# Contacts between a nanobody and a helical DUF465 domain

The target is a DUF465 domain-containing protein from Deferribacterales.

Target, numbered sequentially: MLKVENELVEKMVQTDQDFRKLFEAHISFEQDLEALYSLKYFPPEVEAKIKEIKISKLRGKDKMEMLLAQKKSENNK

Starting nanobody, numbered the same way: QVQLVESGGGLAKPGGSLRLSCVATGTSVSLGIVGWYRQAPGKDRELVAEIYSSGGTKYADSVKGRFTISRDDAKNAVYLQMSDLKSEDTAVYYCNIFEIGPSLRRGDFGNYWGQGTRVTVSS

Predicted starting complex, target first:
């Protein structure tokens, strides 16, 4: 789960369109995983989809963390 | 090579309906956010509708209740059903895919746009 703890995240969602999309996609990927993990059976296409989503979620999270760190550095100047 | 091909634009009368289609190749409509934007003459491009991987949607206030976005993962396509059209809806409509796919480098995302399809609503 993305850490939603401060005003900076809320501000960036409102002011940075790419960050907003990364944030929204992260929430949506969590919902996808929850739905897929609730299935009774995991045939190969379901397992492949889970893997795709986990990788995409990680990459989106990494990008958001990079942007937040950059913004914190800018604000300290 | 990523291609987004829009279709379905044209001329409509107020109160009419149109259905826009966007078929993608080289990228997926299911890994990220897919949406429709529009640009009227002399105005900035604005969001019309987005659909997320989970099926959740977001609409501009000006189109809520009149437009519906949908996605067909098997056809790798996204659609915009436009109803109760108004002259204010006149614009070039663009398909957009914001991709966070597993093949992208760390810290990268894909942001792909179609060429646009013109919608004209006039009495």
């Amino acid at each position: 789960m993305l850490k939603v703890e401060n005003e900076l995240v809320e501000k960036m969602v409102q002011t940075d369109q790419d960050f907003r999309k990364l944030f929204e996609a992260h929430i949506s990927f969590e919902q996808d995983l929850e739905a897929l993990y609730s299935l009774k059976y995991f045939p190969p296409e379901v397992e492949a989809k889970i893997k795709e989503i986990k990788i995409s979620k990680l990459r989106g999270k990494d990008k958001m963390e990079m942007l937040l760190a950059q913004k914190k550095s800018e604000n300290n100047k | 090579q990523v291609q987004l091909v829009e279709s379905g634009g044209g001329l409509a009368k107020p109160g009419g309906s149109l259905r826009l289609s966007c078929v993608a190749t080289g990228t997926s409509v299911s890994l990220g956010i897919v949406g429709w934007y529009r640009q009227a003459p002399g105005k900035d491009r604005e969001l019309v509708a987005e659909i997320y991987s989970s099926g959740g949607t977001k609409y501009a206030d000006s189109v809520k209740g009149r437009f519906t976005i949908s996605r067909d993962d098997a056809k790798n396509a996204v659609y915009l059903q436009m109803s109760d059209l108004k002259s204010e809806d006149t614009a070039v409509y663009y398909c957009n895919i914001f991709e966070i796919g597993p093949s992208l480098r760390r810290g990268d995302f894909g942001n792909y746009w179609g060429q646009g399809t013109r919608v004209t609503v006039s009495s």

Every structure and every binding outcome described here was computed, and none was measured.

## p.Glu50Trp and p.Ile100Tyr

The entry for p.Glu50Trp with p.Ile100Tyr lists their joint predicted effect on binding as strongly unfavorable, measured against the parent sequence, meaning the best design so far (here, the starting nanobody). The parent sequence was kept. In it, binder Glu50 (CDR2) formed a salt bridge with target Arg20, while Ile100 (CDR3) packed against target Leu22, Phe29 and Arg59 and its backbone hydrogen-bonded to Ser56. The variant could not be placed with confidence, so its new contacts are unknown. Tryptophan cannot replace glutamate's charge, which may have contributed, but the two changes were not separated.

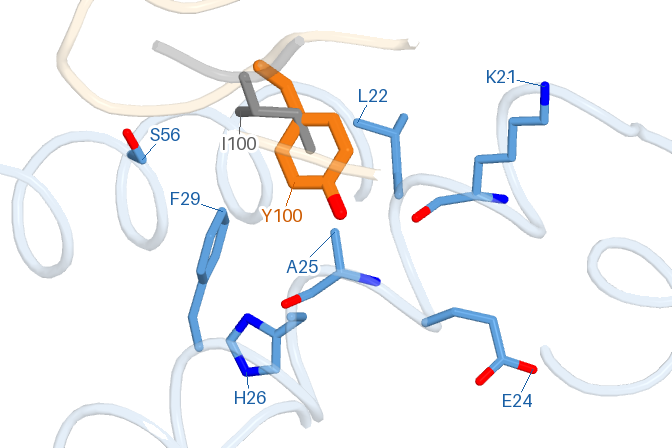
Close-up of p.Ile100Tyr laid onto the earlier pose, with the old side chain in gray, the new one in orange and target residues, including Leu22, Phe29 and Ser56, in blue. These views use one predicted model apiece and draw its polar contacts as dashes; the text goes by what most predictions agree on, which may be fewer bonds.

## p.Tyr52Trp

Re: p.Tyr52Trp on this binder, the prediction was binding about equal to that of the parent sequence, which stayed unchanged. Tyr52, in CDR2, packed against target Glu24. Tryptophan kept that packing and added a hydrogen bond to the same glutamate, while neighboring binder Ser54 lost its packing on target Gln31. Both side chains are large and aromatic, which probably explains why so little changed.

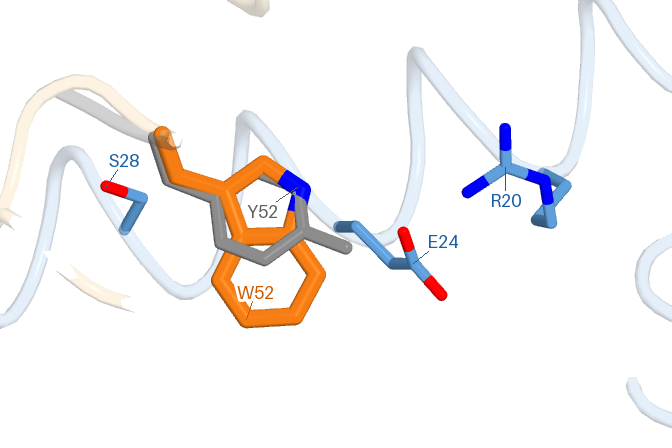
Close-up of p.Tyr52Trp near target Arg20, Glu24 and Ser28.

## p.Glu50Asp and p.Phe98Val

Incorporating p.Glu50Asp and p.Phe98Val was predicted to reduce affinity greatly, and neither change was carried forward. Binder Glu50 held its salt bridge with target Arg20. Phe98, in CDR3, packed against target Asp18, Lys21 and Leu22. No reliable pose emerged for the variant. Aspartate keeps the negative charge on a shorter side chain, and valine is smaller than phenylalanine and not aromatic, so lost reach or lost packing could each be involved. The pair does not show which mattered.

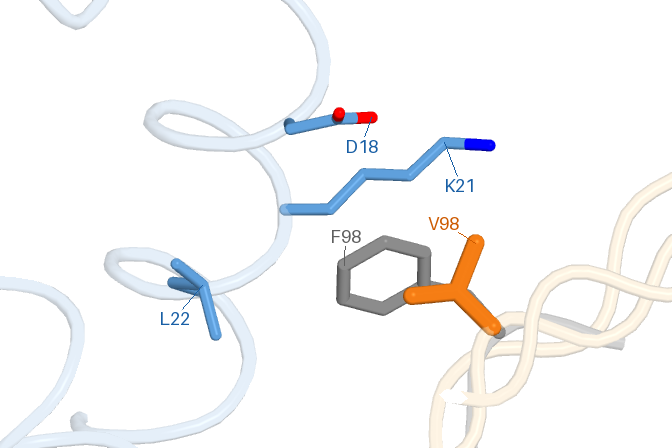
Close-up of p.Phe98Val laid onto the earlier pose, near target Asp18, Lys21 and Leu22.

## p.Ser54Leu

The p.Ser54Leu variant was expected to bind the target much less tightly than the parent sequence, which was retained. Ser54, in CDR2, made hydrogen bonds to target Ser28 and Gln31, packed against both, and added a backbone hydrogen bond to Ser28. With leucine, the model no longer settled on a trustworthy arrangement. Here a single change was responsible. The likely reason is polarity: leucine's side chain cannot hydrogen-bond to the polar serine and glutamine that faced Ser54.

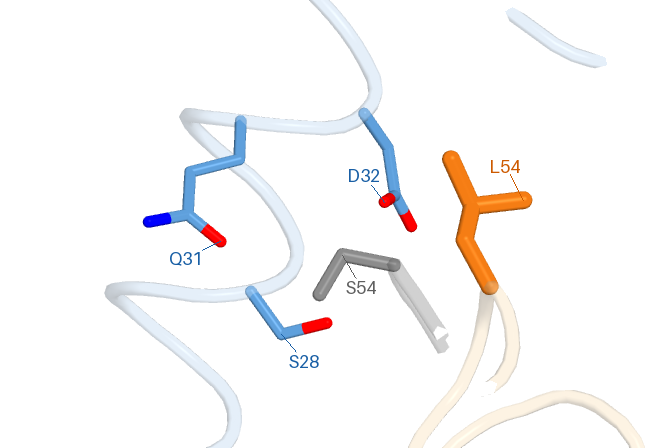
Close-up of p.Ser54Leu near target Ser28, Gln31 and Asp32.

## p.Lys58Arg

Basically, p.Lys58Arg pushed predicted binding nowhere, and the parent sequence kept its lysine. Lys58, in CDR2, lay close to target Arg20, a pairing of like charges. Arginine stayed near the same residue and also packed against it. Because both binder side chains are positively charged, the exchange left the unfavorable pairing in place, which plausibly accounts for the flat result.

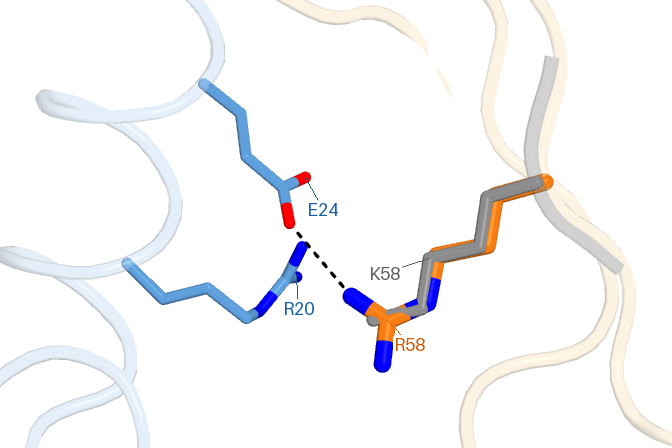
Close-up of p.Lys58Arg near target Arg20 and Glu24.

## p.Ser30Val, p.Glu50Leu and p.Tyr52His

The entry for p.Ser30Val, p.Glu50Leu and p.Tyr52His lists their combined predicted effect on binding as strongly unfavorable, so the parent sequence stood. Ser30, in CDR1, had hydrogen-bonded to target Lys49; Glu50 had its salt bridge with target Arg20; Tyr52 had packed on target Glu24. The new contacts could not be read, since the predicted pose was not dependable. Valine and leucine remove a polar and a charged side chain respectively, a probable cost, but the three changes cannot be ranked against each other.

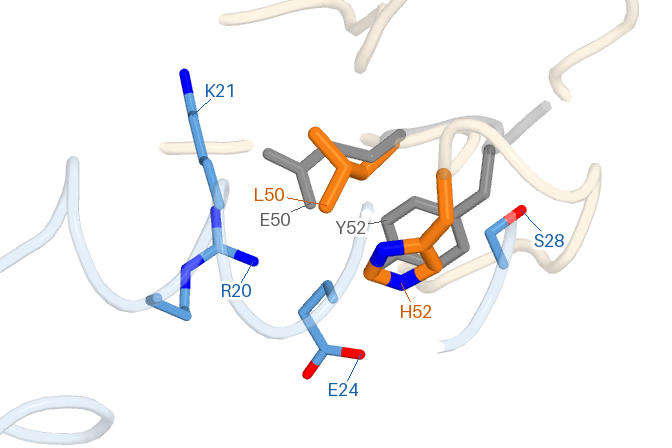
Close-up of p.Tyr52His and p.Glu50Leu laid onto the earlier pose, near target Arg20, Lys21, Glu24 and Ser28.

## p.Arg105Pro and p.Arg106Pro

Re: p.Arg105Pro and p.Arg106Pro on this binder, the prediction was tighter binding than the parent sequence, and both prolines were carried forward. These neighbors sit in CDR3. Arg105 had only a marginal contact with target Arg59, and Pro105 was no different. Arg106 had formed a salt bridge with target Asp62; Pro106 gave that up and packed against Arg59 instead. Binder Gly101 also gained a backbone hydrogen bond to Arg59. Removing two positive charges near a target arginine may have eased repulsion, though the prolines were not tested apart.

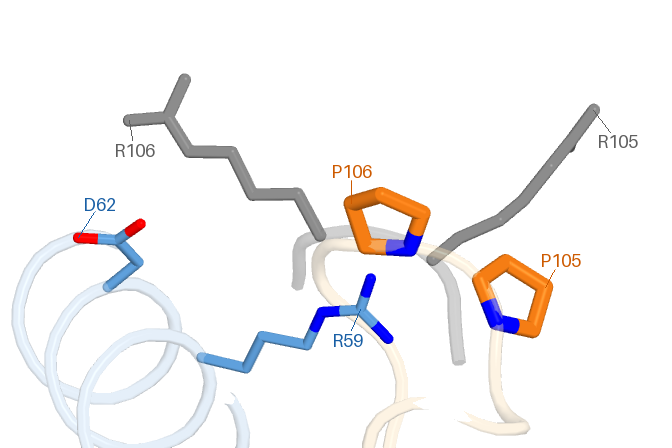
Close-up of p.Arg106Pro and p.Arg105Pro near target Arg59 and Asp62.

## p.Ser103Asn

Incorporating p.Ser103Asn was not predicted to alter affinity appreciably, and serine remained in the parent sequence. Ser103, in CDR3, made only a glancing contact with target Arg59, and asparagine held no lasting contact with the target at all. Both side chains are polar and uncharged, and little was at stake at this position, which fits the unchanged prediction.

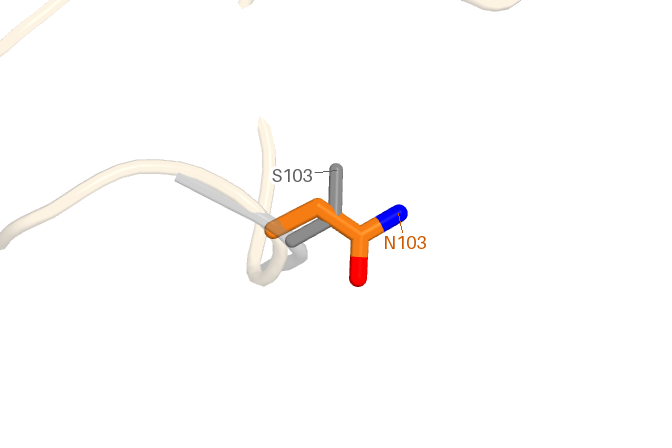
Close-up of p.Ser103Asn, with no target residue close enough to be drawn.

## p.Gly101Ser

The p.Gly101Ser variant was expected to bind the target more tightly than the parent sequence, and Ser101 was carried forward. Gly101, in CDR3, had made a backbone hydrogen bond to target Arg59. Serine lost that bond and made only slight contact with target Ser56 and Arg59. The listed contacts therefore do not explain the gain; if anything, they point the other way.

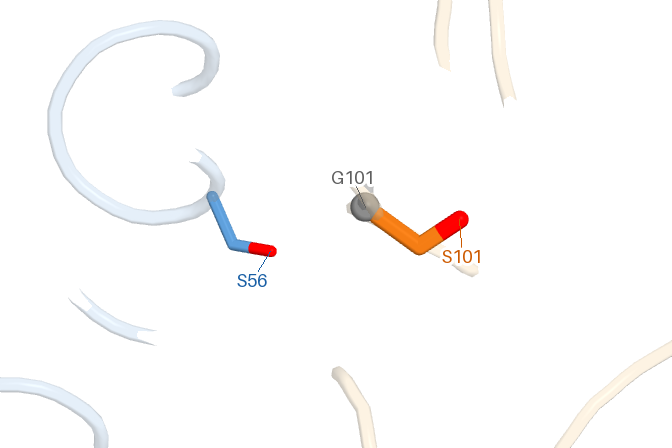
Close-up of p.Gly101Ser near target Ser56.

## p.Gly56Arg, p.Glu99Arg and p.Gly107Glu

Basically, p.Gly56Arg, p.Glu99Arg and p.Gly107Glu together pushed predicted binding nowhere, and none was carried forward. Gly56, in CDR2, had no lasting target contact; Arg56 formed a salt bridge with target Glu24, a hydrogen bond to that residue's backbone and another to Ser28. In CDR3, position 99 stayed without steady contact, and Glu107 lost Gly107's backbone hydrogen bond to target Lys63, leaving a slight touch. Binder Pro106, Phe109 and Asn111 gained contacts, whereas Ser53 and Ser54 lost hydrogen bonds to Ser28. These gains and losses may have offset each other.

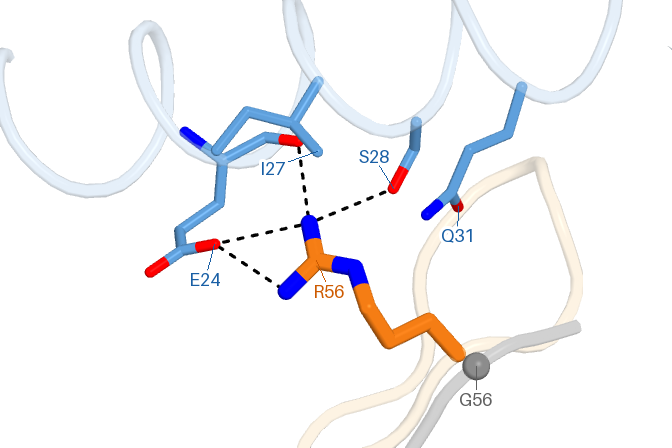
Close-up of p.Gly56Arg near target Glu24, Ile27, Ser28 and Gln31.

## p.Ile100Glu

The entry for p.Ile100Glu lists its predicted effect on binding as strongly unfavorable, and isoleucine was retained. In the parent sequence, Ile100 packed against target Leu22, Phe29 and Ser56, with a backbone hydrogen bond to Ser56. The model offered no convincing pose for the glutamate version. As the only change, it carries the whole predicted loss. The probable cause is a charged side chain replacing a hydrophobic one beside leucine and phenylalanine.

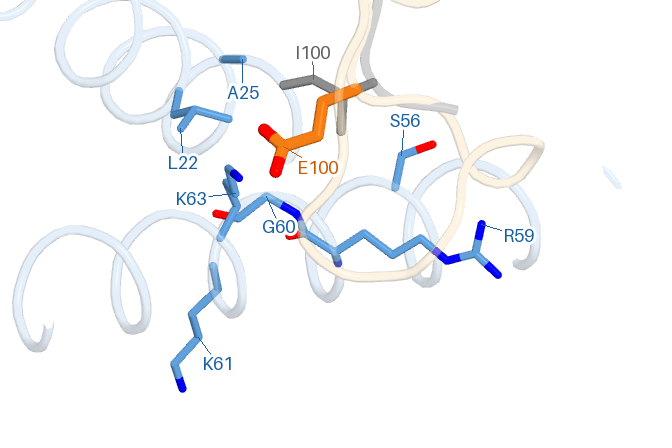
Close-up of p.Ile100Glu laid onto the earlier pose, near target residues including Leu22, Ser56, Arg59 and Lys63.

## p.Ser54Arg, p.Gly107Ala and p.Phe109Leu

Re: p.Ser54Arg, p.Gly107Ala and p.Phe109Leu on this binder, the prediction was much looser binding, and the parent sequence was kept. Ser54 had hydrogen-bonded to target Ser28 and Gln31, with backbone hydrogen bonds to Ser28 and Asp32. In CDR3, Gly107 had made a backbone hydrogen bond to target Lys63, and Phe109 had packed on Asp18 and Lys63. The replacement contacts were too uncertain to interpret. Arginine is much bulkier than serine and may not have fitted, but the three changes remain unseparated.

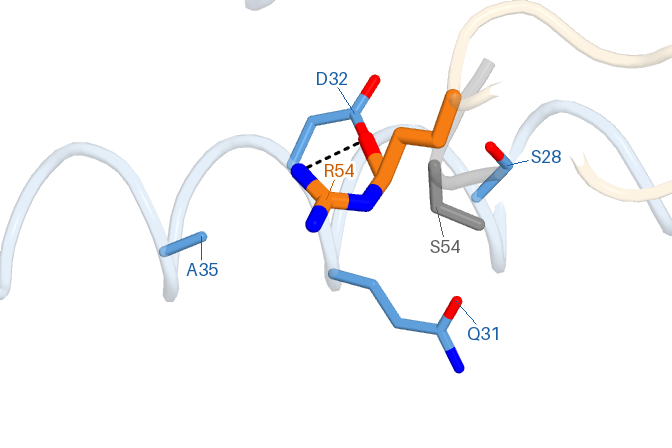
Close-up of p.Ser54Arg near target Ser28, Gln31, Asp32 and Ala35.

## p.Tyr52Trp in the updated parent sequence

Incorporating p.Tyr52Trp into the parent sequence, which now carried Ser101, Pro105 and Pro106, was again predicted to leave affinity about the same. Tyrosine stayed. Both side chains packed on target Glu24, and this time tryptophan showed no hydrogen bond to it. Binder Ile100 gained packing on target Gly60. One large aromatic side chain again seemed to serve as well as the other.

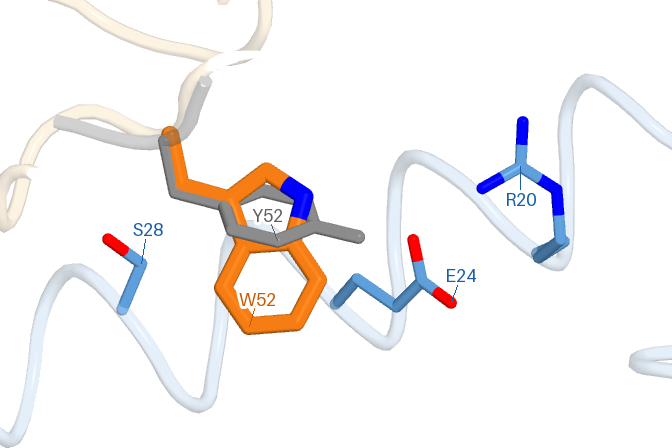
Close-up of p.Tyr52Trp in the updated parent sequence, near target Arg20, Glu24 and Ser28.

## p.Leu31Phe, p.Ile33Thr and p.Ser101Leu

The p.Leu31Phe, p.Ile33Thr and p.Ser101Leu variant was expected to bind the target much less tightly than the parent sequence, which was left as it was. In CDR1, Leu31 had packed on target Glu52, but Phe31 only grazed Phe29 and Lys49. Ile33 had packed on target Lys21 and Ala25; Thr33 had no steady contact. Leu101 gained a backbone hydrogen bond to Arg59. Elsewhere, binder Ser53 lost packing on Phe29, and Phe98 lost packing on Asp18. Reduced hydrophobic packing is a plausible cause, without assigning blame to one change.

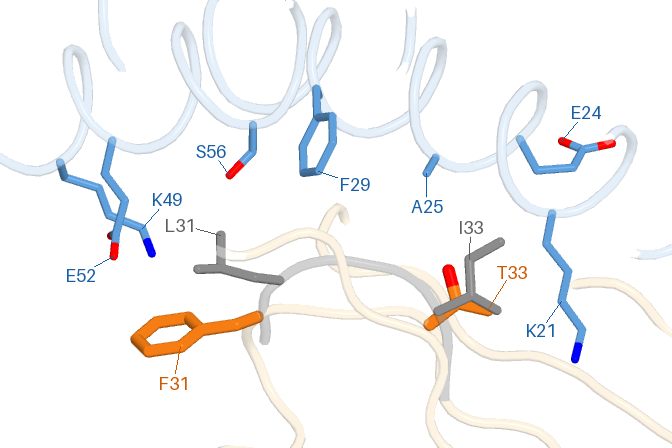
Close-up of p.Leu31Phe and p.Ile33Thr near target residues including Lys21, Ala25, Phe29 and Glu52.

## p.Ile33Val, p.Gly56Arg and p.Gly107Glu

Basically, p.Ile33Val, p.Gly56Arg and p.Gly107Glu together pushed predicted binding upward, and all three were carried forward. Val33 kept the packing on target Lys21 but lost that on Ala25. Arg56 formed a salt bridge with target Glu24, hydrogen bonds to Glu24's backbone and to Ser28, and packing on Ile27. Glu107 exchanged a backbone hydrogen bond to Lys63 for slight contact with Lys63 and Met66. Opposite charges at Arg56 and Glu24 probably helped. Still, Arg56 and Glu107 had given no net gain alongside Arg99, so the credit remains shared and unresolved.

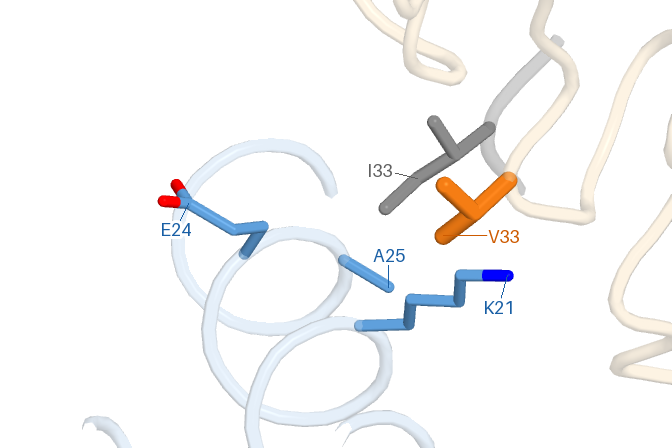
Close-up of p.Ile33Val near target Lys21, Glu24 and Ala25.

## p.Arg56Leu and p.Pro105Lys

The entry for p.Arg56Leu with p.Pro105Lys lists their joint predicted effect on binding as strongly unfavorable, and the parent sequence kept Arg56 and Pro105. Leu56 lost every steady contact that Arg56 had made with target Glu24, Ile27 and Ser28. Lys105 gained a backbone hydrogen bond to target Lys63, but binder Pro106 and Phe109 lost packing on Lys63 and Arg59 respectively. Loss of the charge pairing with Glu24 is a likely contributor, though lysine's share is unknown.

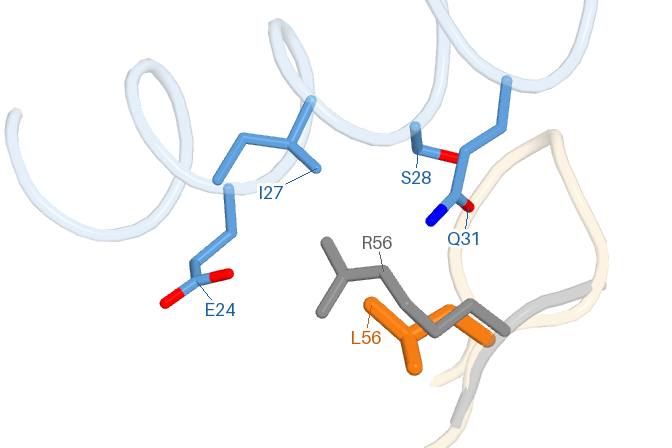
Close-up of p.Arg56Leu near target Glu24, Ile27, Ser28 and Gln31.

## p.Leu31Asn and p.Ser54Leu

Re: p.Leu31Asn and p.Ser54Leu on this binder, the prediction was looser binding than the parent sequence, and neither change was kept. Asn31 lost the packing on target Glu52. Leu54 lost the hydrogen bonds to target Ser28, Gln31 and Asp32, packing instead on Asp32 and Ile53. Binder Glu50 also came close to target Glu24, placing like charges together. Exchanging polar contacts for hydrophobic ones at position 54 probably contributed, but the pair was tested only together.

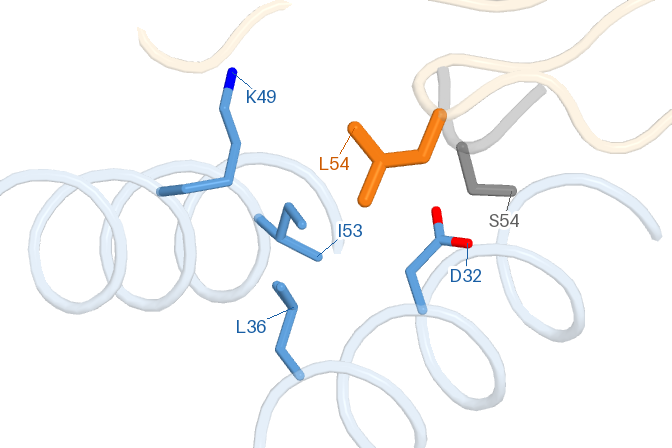
Close-up of p.Ser54Leu, with the old binder laid onto the new pose, near target Asp32, Leu36, Lys49 and Ile53.

## p.Asn111Gly

Incorporating p.Asn111Gly was not predicted to change affinity noticeably, and asparagine remained. Asn111, in CDR3, had touched target Asp18 and Lys21 only lightly, and glycine, with no side chain to offer, made no steady contact. Binder Lys58 moved from its like-charged neighbor Arg20 to pack on Glu24. So weak a starting contact probably left little to lose.

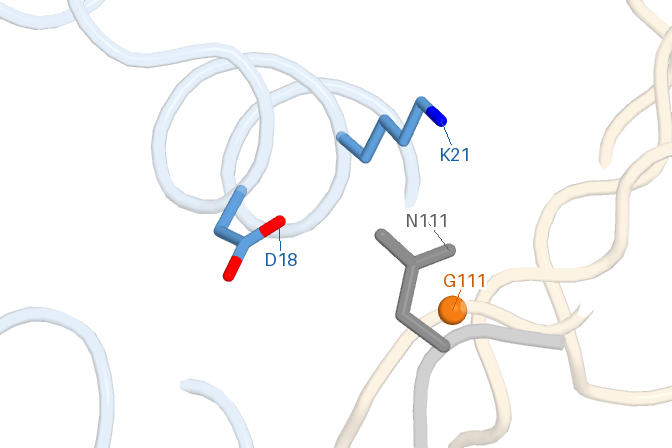
Close-up of p.Asn111Gly near target Asp18 and Lys21.

## The overall best design

The overall best was the parent sequence that entered the p.Asn111Gly comparison. It differs from the starting nanobody by p.Ile33Val, p.Gly56Arg, p.Gly101Ser, p.Arg105Pro, p.Arg106Pro and p.Gly107Glu, and was predicted to bind far better.

Final nanobody: QVQLVESGGGLAKPGGSLRLSCVATGTSVSLGVVGWYRQAPGKDRELVAEIYSSGRTKYADSVKGRFTISRDDAKNAVYLQMSDLKSEDTAVYYCNIFEISPSLPPEDFGNYWGQGTRVTVSS

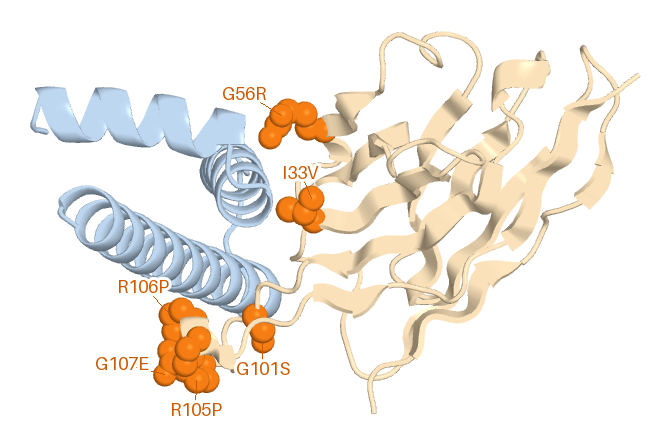
The whole final complex, with the target in pale blue, the binder in pale orange and the side chains that differ from the start as orange spheres.

## What this target wants from a binder

The predictions favor a small polar residue at position 54, where serine hydrogen-bonds to target Ser28 and Gln31. Leucine alone was strongly unfavorable there, and arginine fared badly in company. They also favor a hydrophobic residue at position 100, against Leu22 and Phe29. Glutamate was clearly costly; tyrosine remains unresolved.

Charge should be matched to the target. Glu50 pairs with Arg20, and every variant that replaced it did poorly, though always alongside other changes. Arg56 pairs with Glu24 and appears useful, but its separate contribution was never isolated. At position 52, a large aromatic residue suffices, with tyrosine and tryptophan interchangeable.

More tentatively, the predictions favor hydrophobic residues at positions 31 and 33, phenylalanine at 98 and 109, and prolines at 105 and 106 near Arg59. Ser101 was favorable for reasons its contacts do not reveal. Positions 58, 103 and 111 tolerated the single changes tried and offer less leverage. What to avoid, above all, is a charge in the hydrophobic contact at 100 or a greasy side chain in the polar contact at 54.